Design review of a minibinder against a PspA/IM30 family protein

The target, a PspA/IM30 family protein from Planctomycetaceae: MSYFTRLTDIVTCNLSDLLDGESDPQVAITQIIVEIERGVASAERSMTTASSTRERLRRELDEHRERIDHWNDQARNWLKTGDERQARLSLICKSEVEDLVAGLTQQLDAAIATCDHMSTTFRALQARLAEAGRRKQGLAQGATLAESETVVPREPESVDSARAERIEDELSRLRAELEGEAD

The starting binder, 91 residues long: SIIDEYIDDADEMMEIAKKLDPGSPAYKRFIKQVKKNRKNLKKVKKSLKRLDKLEEDEEVKKLRKEKLRYAEDLYYEAVGLFFIFLMDVNQ

Co-folded model of the target and the binder:
Amino acid sequence: MSYFTRLTDIVTCNLSDLLDGESDPQVAITQIIVEIERGVASAERSMTTASSTRERLRRELDEHRERIDHWNDQARNWLKTGDERQARLSLICKSEVEDLVAGLTQQLDAAIATCDHMSTTFRALQARLAEAGRRKQGLAQGATLAESETVVPREPESVDSARAERIEDELSRLRAELEGEAD
Amino acid sequence: SIIDEYIDDADEMMEIAKKLDPGSPAYKRFIKQVKKNRKNLKKVKKSLKRLDKLEEDEEVKKLRKEKLRYAEDLYYEAVGLFFIFLMDVNQ
Repeated sequence: MSYFTRLTDIVTCNLSDLLDGESDPQVAITQIIVEIERGVASAERSMTTASSTRERLRRELDEHRERIDHWNDQARNWLKTGDERQARLSLICKSEVEDLVAGLTQQLDAAIATCDHMSTTFRALQARLAEAGRRKQGLAQGATLAESETVVPREPESVDSARAERIEDELSRLRAELEGEAD
Repeated sequence: SIIDEYIDDADEMMEIAKKLDPGSPAYKRFIKQVKKNRKNLKKVKKSLKRLDKLEEDEEVKKLRKEKLRYAEDLYYEAVGLFFIFLMDVNQ
């Protein structure tokens, strides 16, 4: 299966959907984590390329422009000696450096345009890795708690926050009243 | 070659993008740039073939390495754009 096809599923689908139909969810979530880690590494390399390129390429482009002049001078020197074959080979190298300069200039422009988006994307992938890690821990804790027969701490019930706050306030008042009466 | 692998991966990413969200602004932005990167990868492949015909000295070896690094950077740019596209589709 293609890495990009699997990565697309992991990024665009929720983890519950990816685990649906898996015969062993603990094995499946472990594999998903490995795949997300690969995606994070690839995104980090892409972000590093984008974020560092502007400063690096400006300096390197000047160096490559000097190399163009070097090859041009070399071709001229070969022509002075009558060696047209070597002059032509020097101009081929000049042309290859010119193509590289054009490509690097386009890359610099692209890096300027995409740097902030890559940082945001990288952080989103890191958040997805953390989500997968929490899901793996939940699967393992569920199995452990079932084996221990220990009372599982409940998740907060779905109650609006204002109602929940009033209930806690009432409970606090009742405790204080009972403690005062016991005295 | 490694350049062929980069081109194949770029083609696969474009194929997936077409299936997910064809014709959207996000798709059009992604495809426009990755098609440029694919074209430049092909140019690097031809460039490396031309360099292979030259007598190998330190300057030609350096230029080959720089072209290979440029190709690698084109690849990771395409991968980054793919992640940006996927996050845009998911929003």

The site is long and almost entirely helical. At one end, target Phe4, Leu7, Val11 and Leu125 offer a hydrophobic patch to binder helices 1 and 3. Helix 3 also runs past target Arg45 and Leu100 to Arg67 and Trp71, and it joins helix 2 around target Glu96. All structures and changes in binding described here are computed, not measured. Each candidate is made from the template, meaning the best design so far, and compared with it.

The first candidate is p.Glu12His, in helix 1, where the glutamate hydrogen-bonds to target Ser2 and lies against Phe4. It is classed as neutral for predicted affinity and is not kept. The histidine only grazes those residues, suggesting that the hydrogen bond matters little.

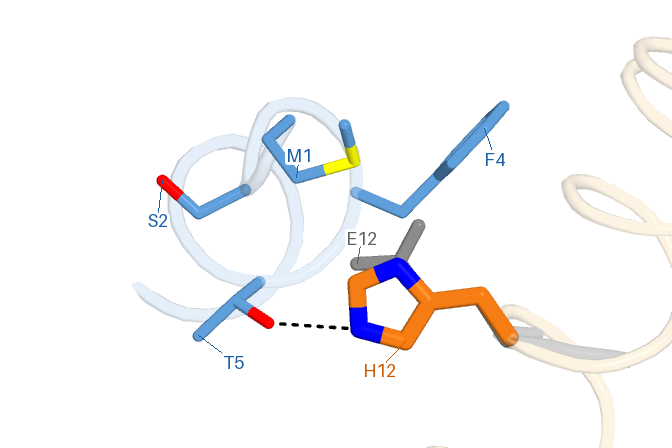
The p.Glu12His edit, with the old side chain gray, the new one orange, and target Ser2, Phe4 and Thr5 blue. Dashes in these pictures mark polar contacts in a single prediction; a bond that most other predictions lack is treated as absent in the text.

Next, p.Leu63Phe/p.Phe83His/p.Leu86Val alters helix 3. Leu63 touches target Glu96 and Val97, Phe83 sits in a pocket including target Leu7, Ala43 and Leu125, and Leu86 meets target Thr8 and Val11. The variant is dropped, as it is predicted to bind worse. Phe63 adds target Cys93, His83 hydrogen-bonds to target Tyr3 but leaves Gly39 and Leu125, and Val86 loses target Thr8. Thinner hydrophobic packing at 83 and 86 is a plausible cause.

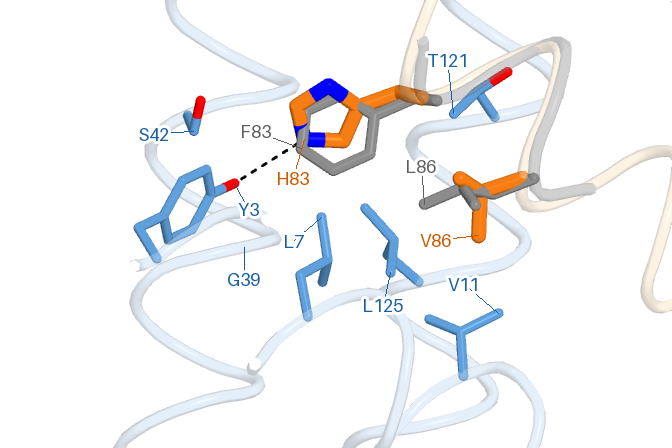
The p.Phe83His/p.Leu86Val edits among target Tyr3, Leu7, Val11 and Leu125.

In p.Glu12Asp/p.Leu20Phe/p.Arg69Ile, the original residues respectively bond to target Ser2, touch target Thr8 and sit near the like-charged target Arg56. With these edits applied, binding is expected to be maintained, and the template stays. Asp12 loses the hydrogen bond, Phe20 keeps the leucine's contact, and Ile69 has no lasting partner. The effects may be small or may cancel.

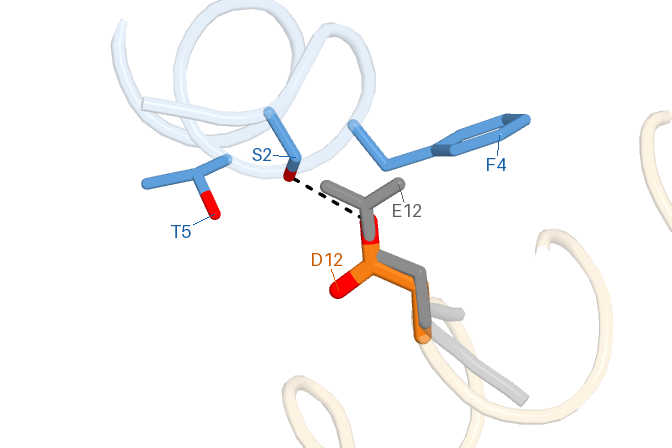
The p.Glu12Asp edit beside target Ser2, Phe4 and Thr5.

Candidate p.Glu59Tyr/p.Tyr70Pro/p.Gly80His spans helix 3. Glu59 rests on target Trp71, Tyr70 covers target Leu100, Gly103 and Leu104, and the Gly80 backbone bonds to target Ser46. The predicted effect on binding is strongly unfavorable. No reliable bound arrangement emerges, so there are no contacts to interpret. Proline may disrupt the helix, and histidine may not fit where glycine approaches the target closely.

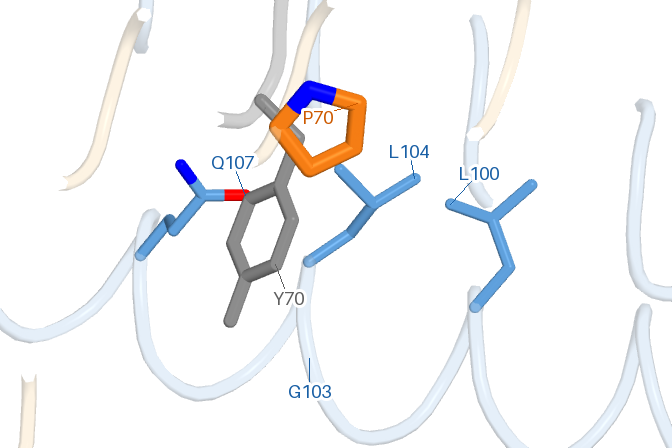
The p.Tyr70Pro edit with target Leu100, Gly103 and Leu104.

The edit p.Val79Tyr enlarges a helix 3 residue that touches target Phe4. Its computed classification is affinity-neutral, so valine stays. The tyrosine additionally reaches target Leu7 and Ser42 and hydrogen-bonds to target Tyr3. There seems to be room for a ring, but extra contacts alone do not make a better design.

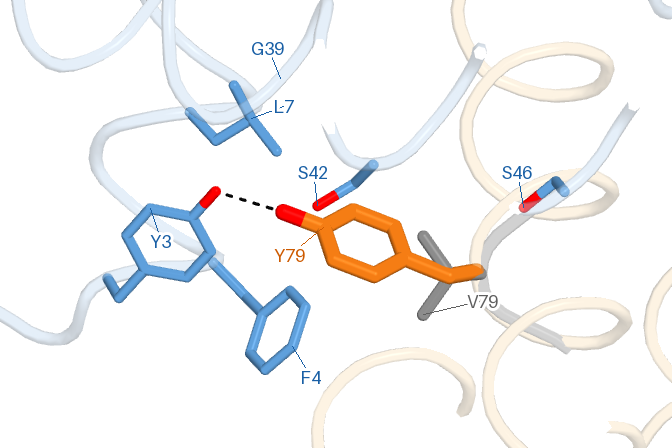
The p.Val79Tyr edit among target Tyr3, Phe4, Leu7 and Ser42.

Near the end of helix 3, p.Met87Phe replaces a methionine lying on target Thr121 and Ala124. The variant shows no predicted gain or loss and is set aside. The ring keeps both contacts and adds target Val11 and Leu125, so either hydrophobic side chain appears to serve.

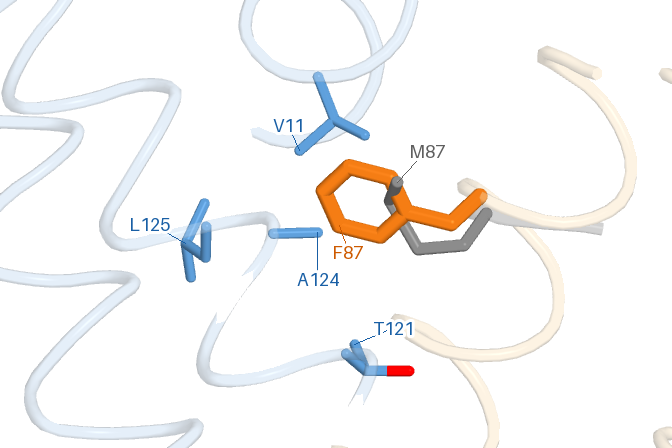
The p.Met87Phe edit with target Val11, Thr121, Ala124 and Leu125.

The pair p.Ser47Asn/p.Phe82Gln changes a helix 2 serine bonded to target Glu96 and a helix 3 ring against target Phe4. With both applied, predicted binding is greatly reduced, and the binder cannot be placed with confidence. Losing aromatic packing could be responsible, as could disturbing the serine's bond.

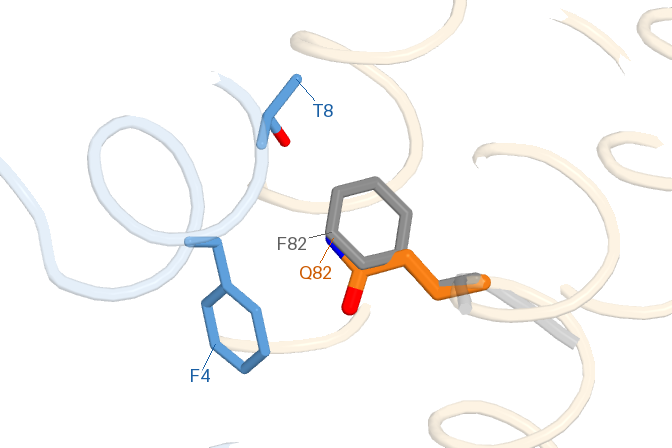
The p.Phe82Gln edit with target Phe4 and Thr8.

In helix 3, p.Glu66Ala removes a salt bridge to target Arg67. The predicted effect is favorable for binding, and this becomes the template. Alanine only brushes target His64 and Leu100, while binder Lys62 is no longer close to the like-charged target Arg67. Relief of that repulsion, or alanine's preference for helices, may outweigh the lost bridge.

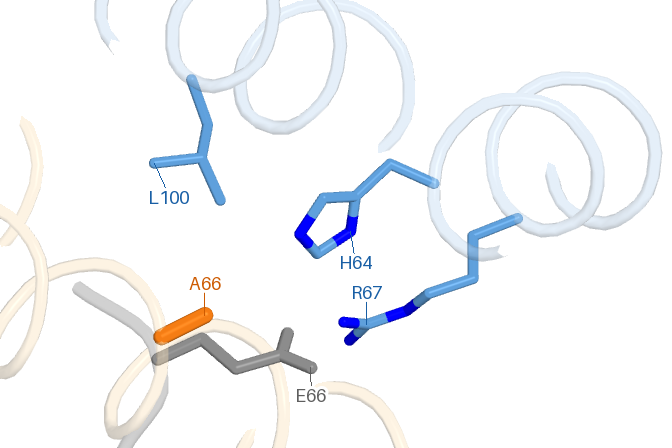
The p.Glu66Ala edit near target His64, Arg67 and Leu100.

Midway along helix 3, p.Asp73Glu lengthens an acid that touches target Thr49 and Gln107 and pairs with target Arg56. The mutant is classed as neutral for modelled affinity, leaving the template unchanged. Glutamate retains the threonine contact and the salt bridge, which probably makes it equivalent.

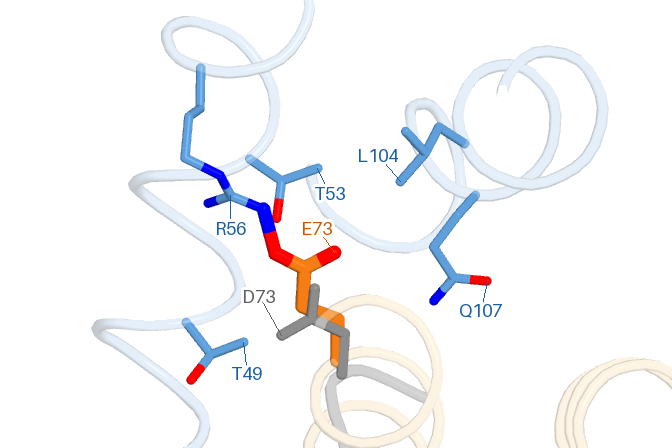
The p.Asp73Glu edit with target Thr49, Arg56 and Gln107.

Candidate p.Asn40Leu/p.Lys62Arg changes two peripheral residues: Asn40 in helix 2 skims target Gln106, and Lys62 skims target Arg67. It is dropped, with far worse predicted binding. Leu40 finds no steady partner, and Arg62 puts positive charge near target Arg67. Repulsion may contribute, but the starting design has a similar pairing, so the contacts do not explain so large a loss.

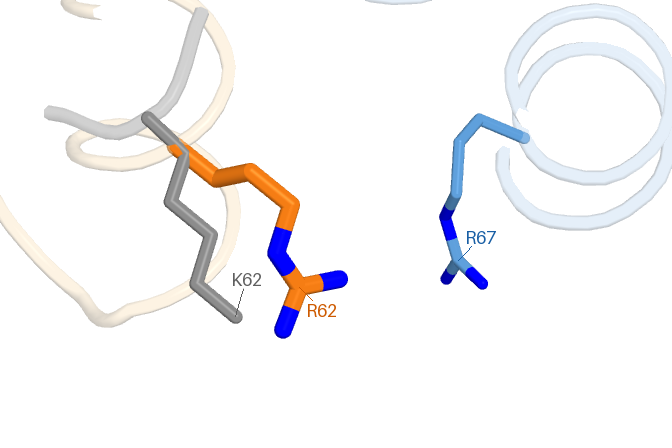
The p.Lys62Arg edit beside target Arg67.

In p.Glu77Tyr/p.Met87Phe, the helix 3 glutamate hydrogen-bonds to target Thr114, and the methionine lies on target Thr121 and Ala124. With both edits applied, binding is expected to be enhanced, and both enter the template. Tyr77 packs against target Ala110, Ala111, Thr114 and Met118, bonding to that threonine and the backbone of target Ala110. Phe87 again adds target Val11 and Leu125. Since it was neutral alone on an earlier template, the likelier source is tyrosine covering a largely nonpolar patch, though the two may cooperate.

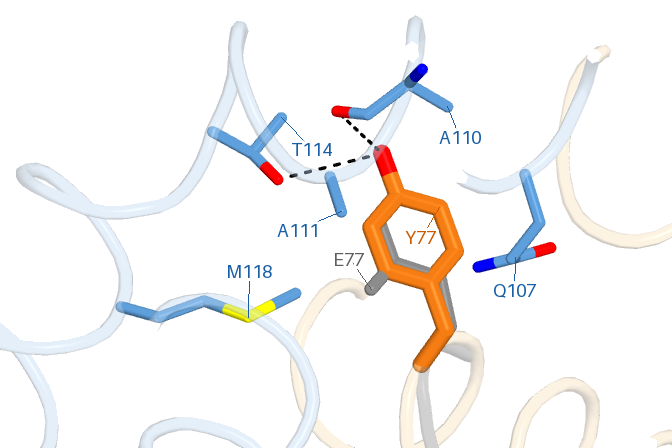
The p.Glu77Tyr edit with target Ala110, Ala111, Thr114 and Met118.

Next is p.Glu59Asp/p.Glu72Ile/p.Tyr75Gln. Glu59 touches target His70 and Trp71, Glu72 forms a salt bridge with target Arg45, and Tyr75 grazes target Phe4. The computed effect on binding is neutral, and the template stands. Asp59 keeps the tryptophan contact while the other two disengage, suggesting that this bridge is dispensable.

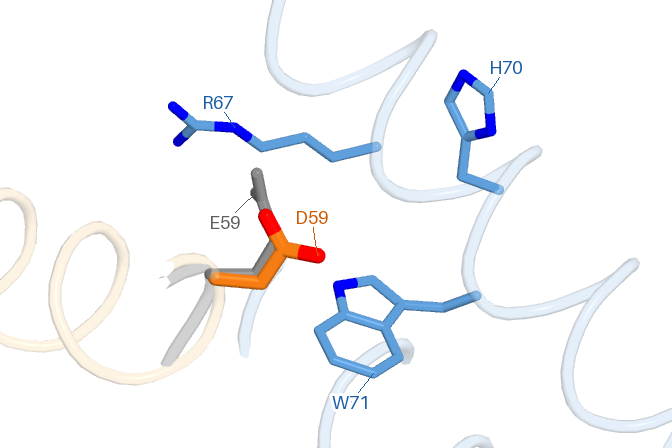
The p.Glu59Asp edit near target Arg67, His70 and Trp71.

Candidate p.Met13Leu/p.Lys67Leu/p.Phe87Ser changes a helix 1 contact with target Phe4, a helix 3 salt bridge to target Glu96, and the ring between target Val11 and Leu125. It is classed as affinity-neutral in the prediction and is not adopted. Leu13 preserves its contact, but Leu67 and Ser87 hardly reach the target. Neither the lysine's charge nor the ring appears essential.

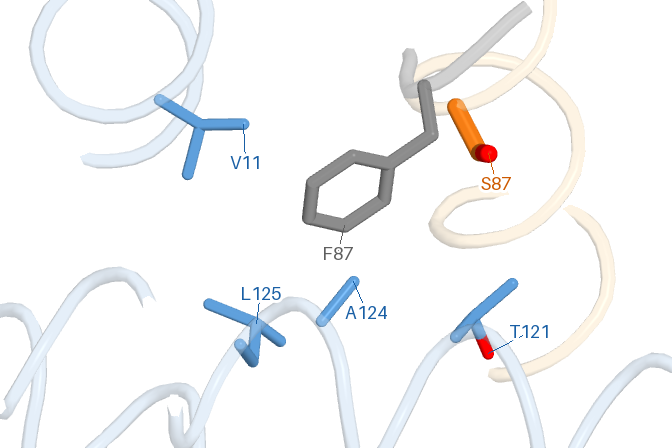
The p.Phe87Ser edit with target Val11, Thr121, Ala124 and Leu125.

The pair p.Leu63Gln/p.Tyr77Trp replaces a leucine on target Val97 and the tyrosine bonded to target Ala110 and Thr114. This variant is predicted to bind far worse and is dropped. Gln63 bonds to target Trp71 and the backbone of target Cys93, while Trp77 adds target Ala50 but loses the tyrosine's hydrogen bonds. A polar amide in a greasy spot, an oversized ring, or both may be at fault.

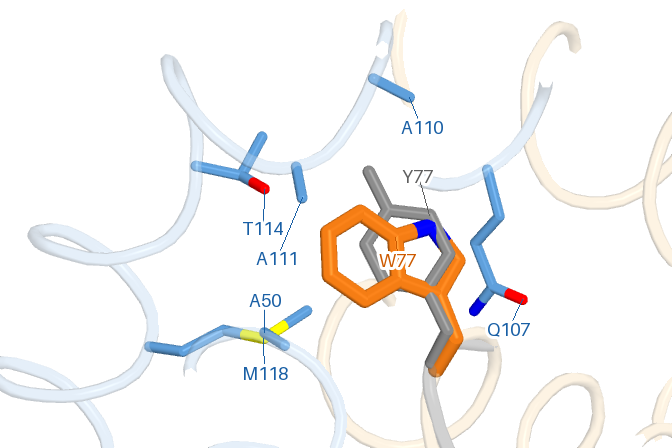
The p.Tyr77Trp edit among target Ala50, Ala110, Thr114 and Met118.

In p.Ile16Asp/p.Leu63Met/p.Asn90Val, Ile16 in helix 1 touches target Phe4 and Thr8, Leu63 touches target Val97, and Asn90 touches target Thr12. With these applied, modelled binding is maintained, and the template stays. Asp16 switches to hydrogen bonding with target Thr5, Met63 adds target Cys93 and Glu96, and Val90 adds target Val11. These contacts may offset the lost isoleucine packing.

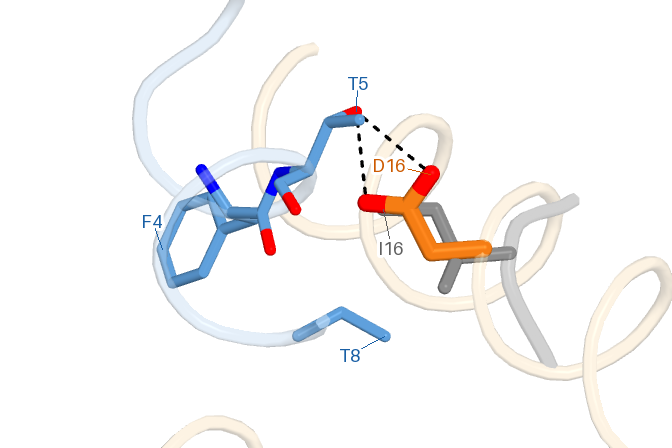
The p.Ile16Asp edit beside target Phe4, Thr5 and Thr8.

Late in helix 3, p.Ile84Leu/p.Leu86Phe replaces an isoleucine on target His117 and Thr121 and a leucine on target Thr8 and Val11. The predicted effect on binding is highly unfavorable. Leu84 trades target Thr121 for Met118, and Phe86 trades target Val11 for Thr12. Both remain hydrophobic, so shape probably matters at one or both positions.

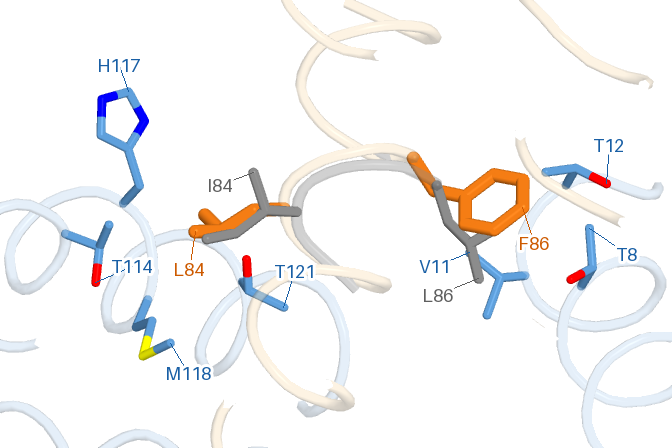
The p.Ile84Leu/p.Leu86Phe edits with target Thr8, Val11, Thr12, His117, Met118 and Thr121.

For p.Leu51Phe/p.Leu54Val/p.Asp73Asn, Leu51 in helix 2 brushes target Cys93 and Glu96, the loop residue Leu54 rests on target Leu89, and Asp73 pairs with target Arg56. The computed classification is affinity-neutral, and nothing is carried forward. Phe51 settles against target Glu96, Val54 largely withdraws, and Asn73 loses the salt bridge while gaining a backbone hydrogen bond with target Gln107. Charge at 73 seems optional.

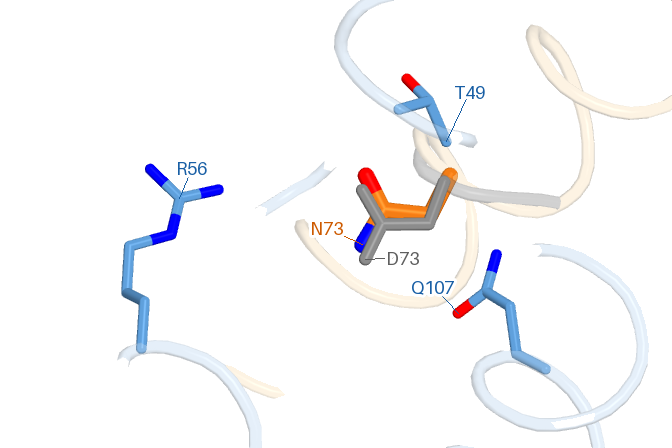
The p.Asp73Asn edit with target Thr49, Arg56 and Gln107.

In p.Glu59Asp/p.Lys67Tyr/p.Asp73Glu, Glu59 lies on target His70 and Trp71, Lys67 pairs with target Glu96, and Asp73 pairs with target Arg56. The variant is a keeper, predicted to bind better, and becomes the template. Tyr67 packs against target Glu96 and Leu100, hydrogen-bonding to both backbones and to the acid's side chain. Asp59 bonds to target His70, while Glu73 keeps target Thr49 but lacks the bridge. Both acid swaps appeared in neutral candidates, which points to the tyrosine without isolating it.

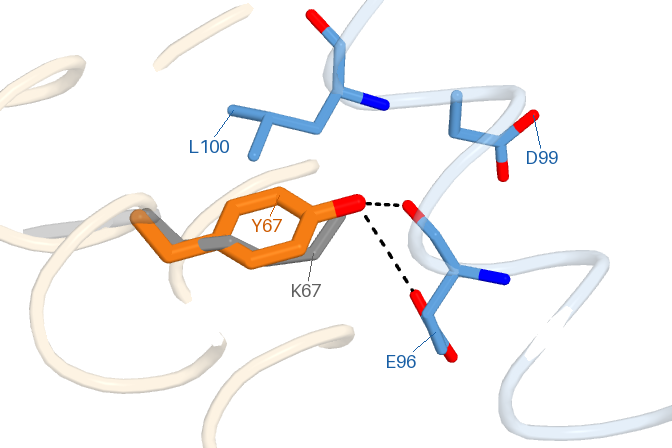
The p.Lys67Tyr edit beside target Glu96, Asp99 and Leu100.

That candidate is the best overall, carrying p.Glu59Asp/p.Glu66Ala/p.Lys67Tyr/p.Asp73Glu/p.Glu77Tyr/p.Met87Phe. It is predicted to bind far better than the start, and its interface is modelled with confidence.

Its sequence: SIIDEYIDDADEMMEIAKKLDPGSPAYKRFIKQVKKNRKNLKKVKKSLKRLDKLEEDEDVKKLRKAYLRYAEELYYYAVGLFFIFLFDVNQ

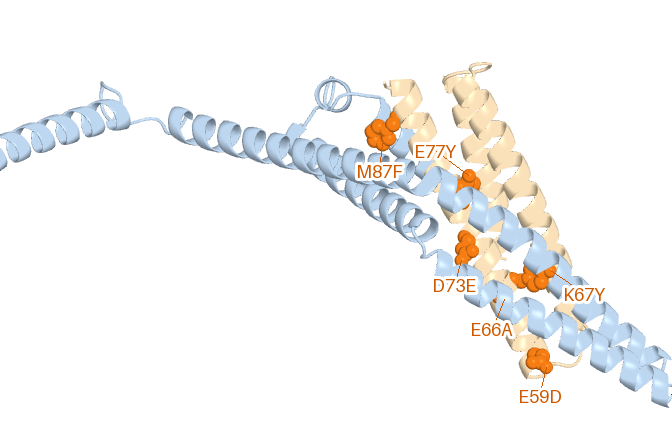
The final complex, with the target pale blue, the binder pale orange, and side chains that differ from the start as orange spheres.

The predictions favor a binder whose third helix lays well-fitted hydrophobic and aromatic side chains along the site. Tyr70 covers target Leu100 and Leu104, Phe82 meets target Phe4, and Phe83, Ile84 and Leu86 fill the region around target Leu7, Val11 and Thr121. Alanine is preferred to glutamate at binder position 66, the only gain traced to a single edit. Tyrosines at 67 and 77, combining packing with hydrogen bonds when introduced, feature in the other gains. Leucine or methionine suits 63, while 12, 79 and 87 tolerate variety, and the salt bridges from 67, 72 and 73 appear expendable.

The predictions disfavor candidates with proline at binder position 70, bulk at 80, polar residues at 63, 82 or 83, tryptophan at 77, or reshaped side chains at 84 and 86, as well as those with Asn47 or with Leu40 and Arg62. Each of these cautions comes from combined edits, so it applies most firmly to the combination tried.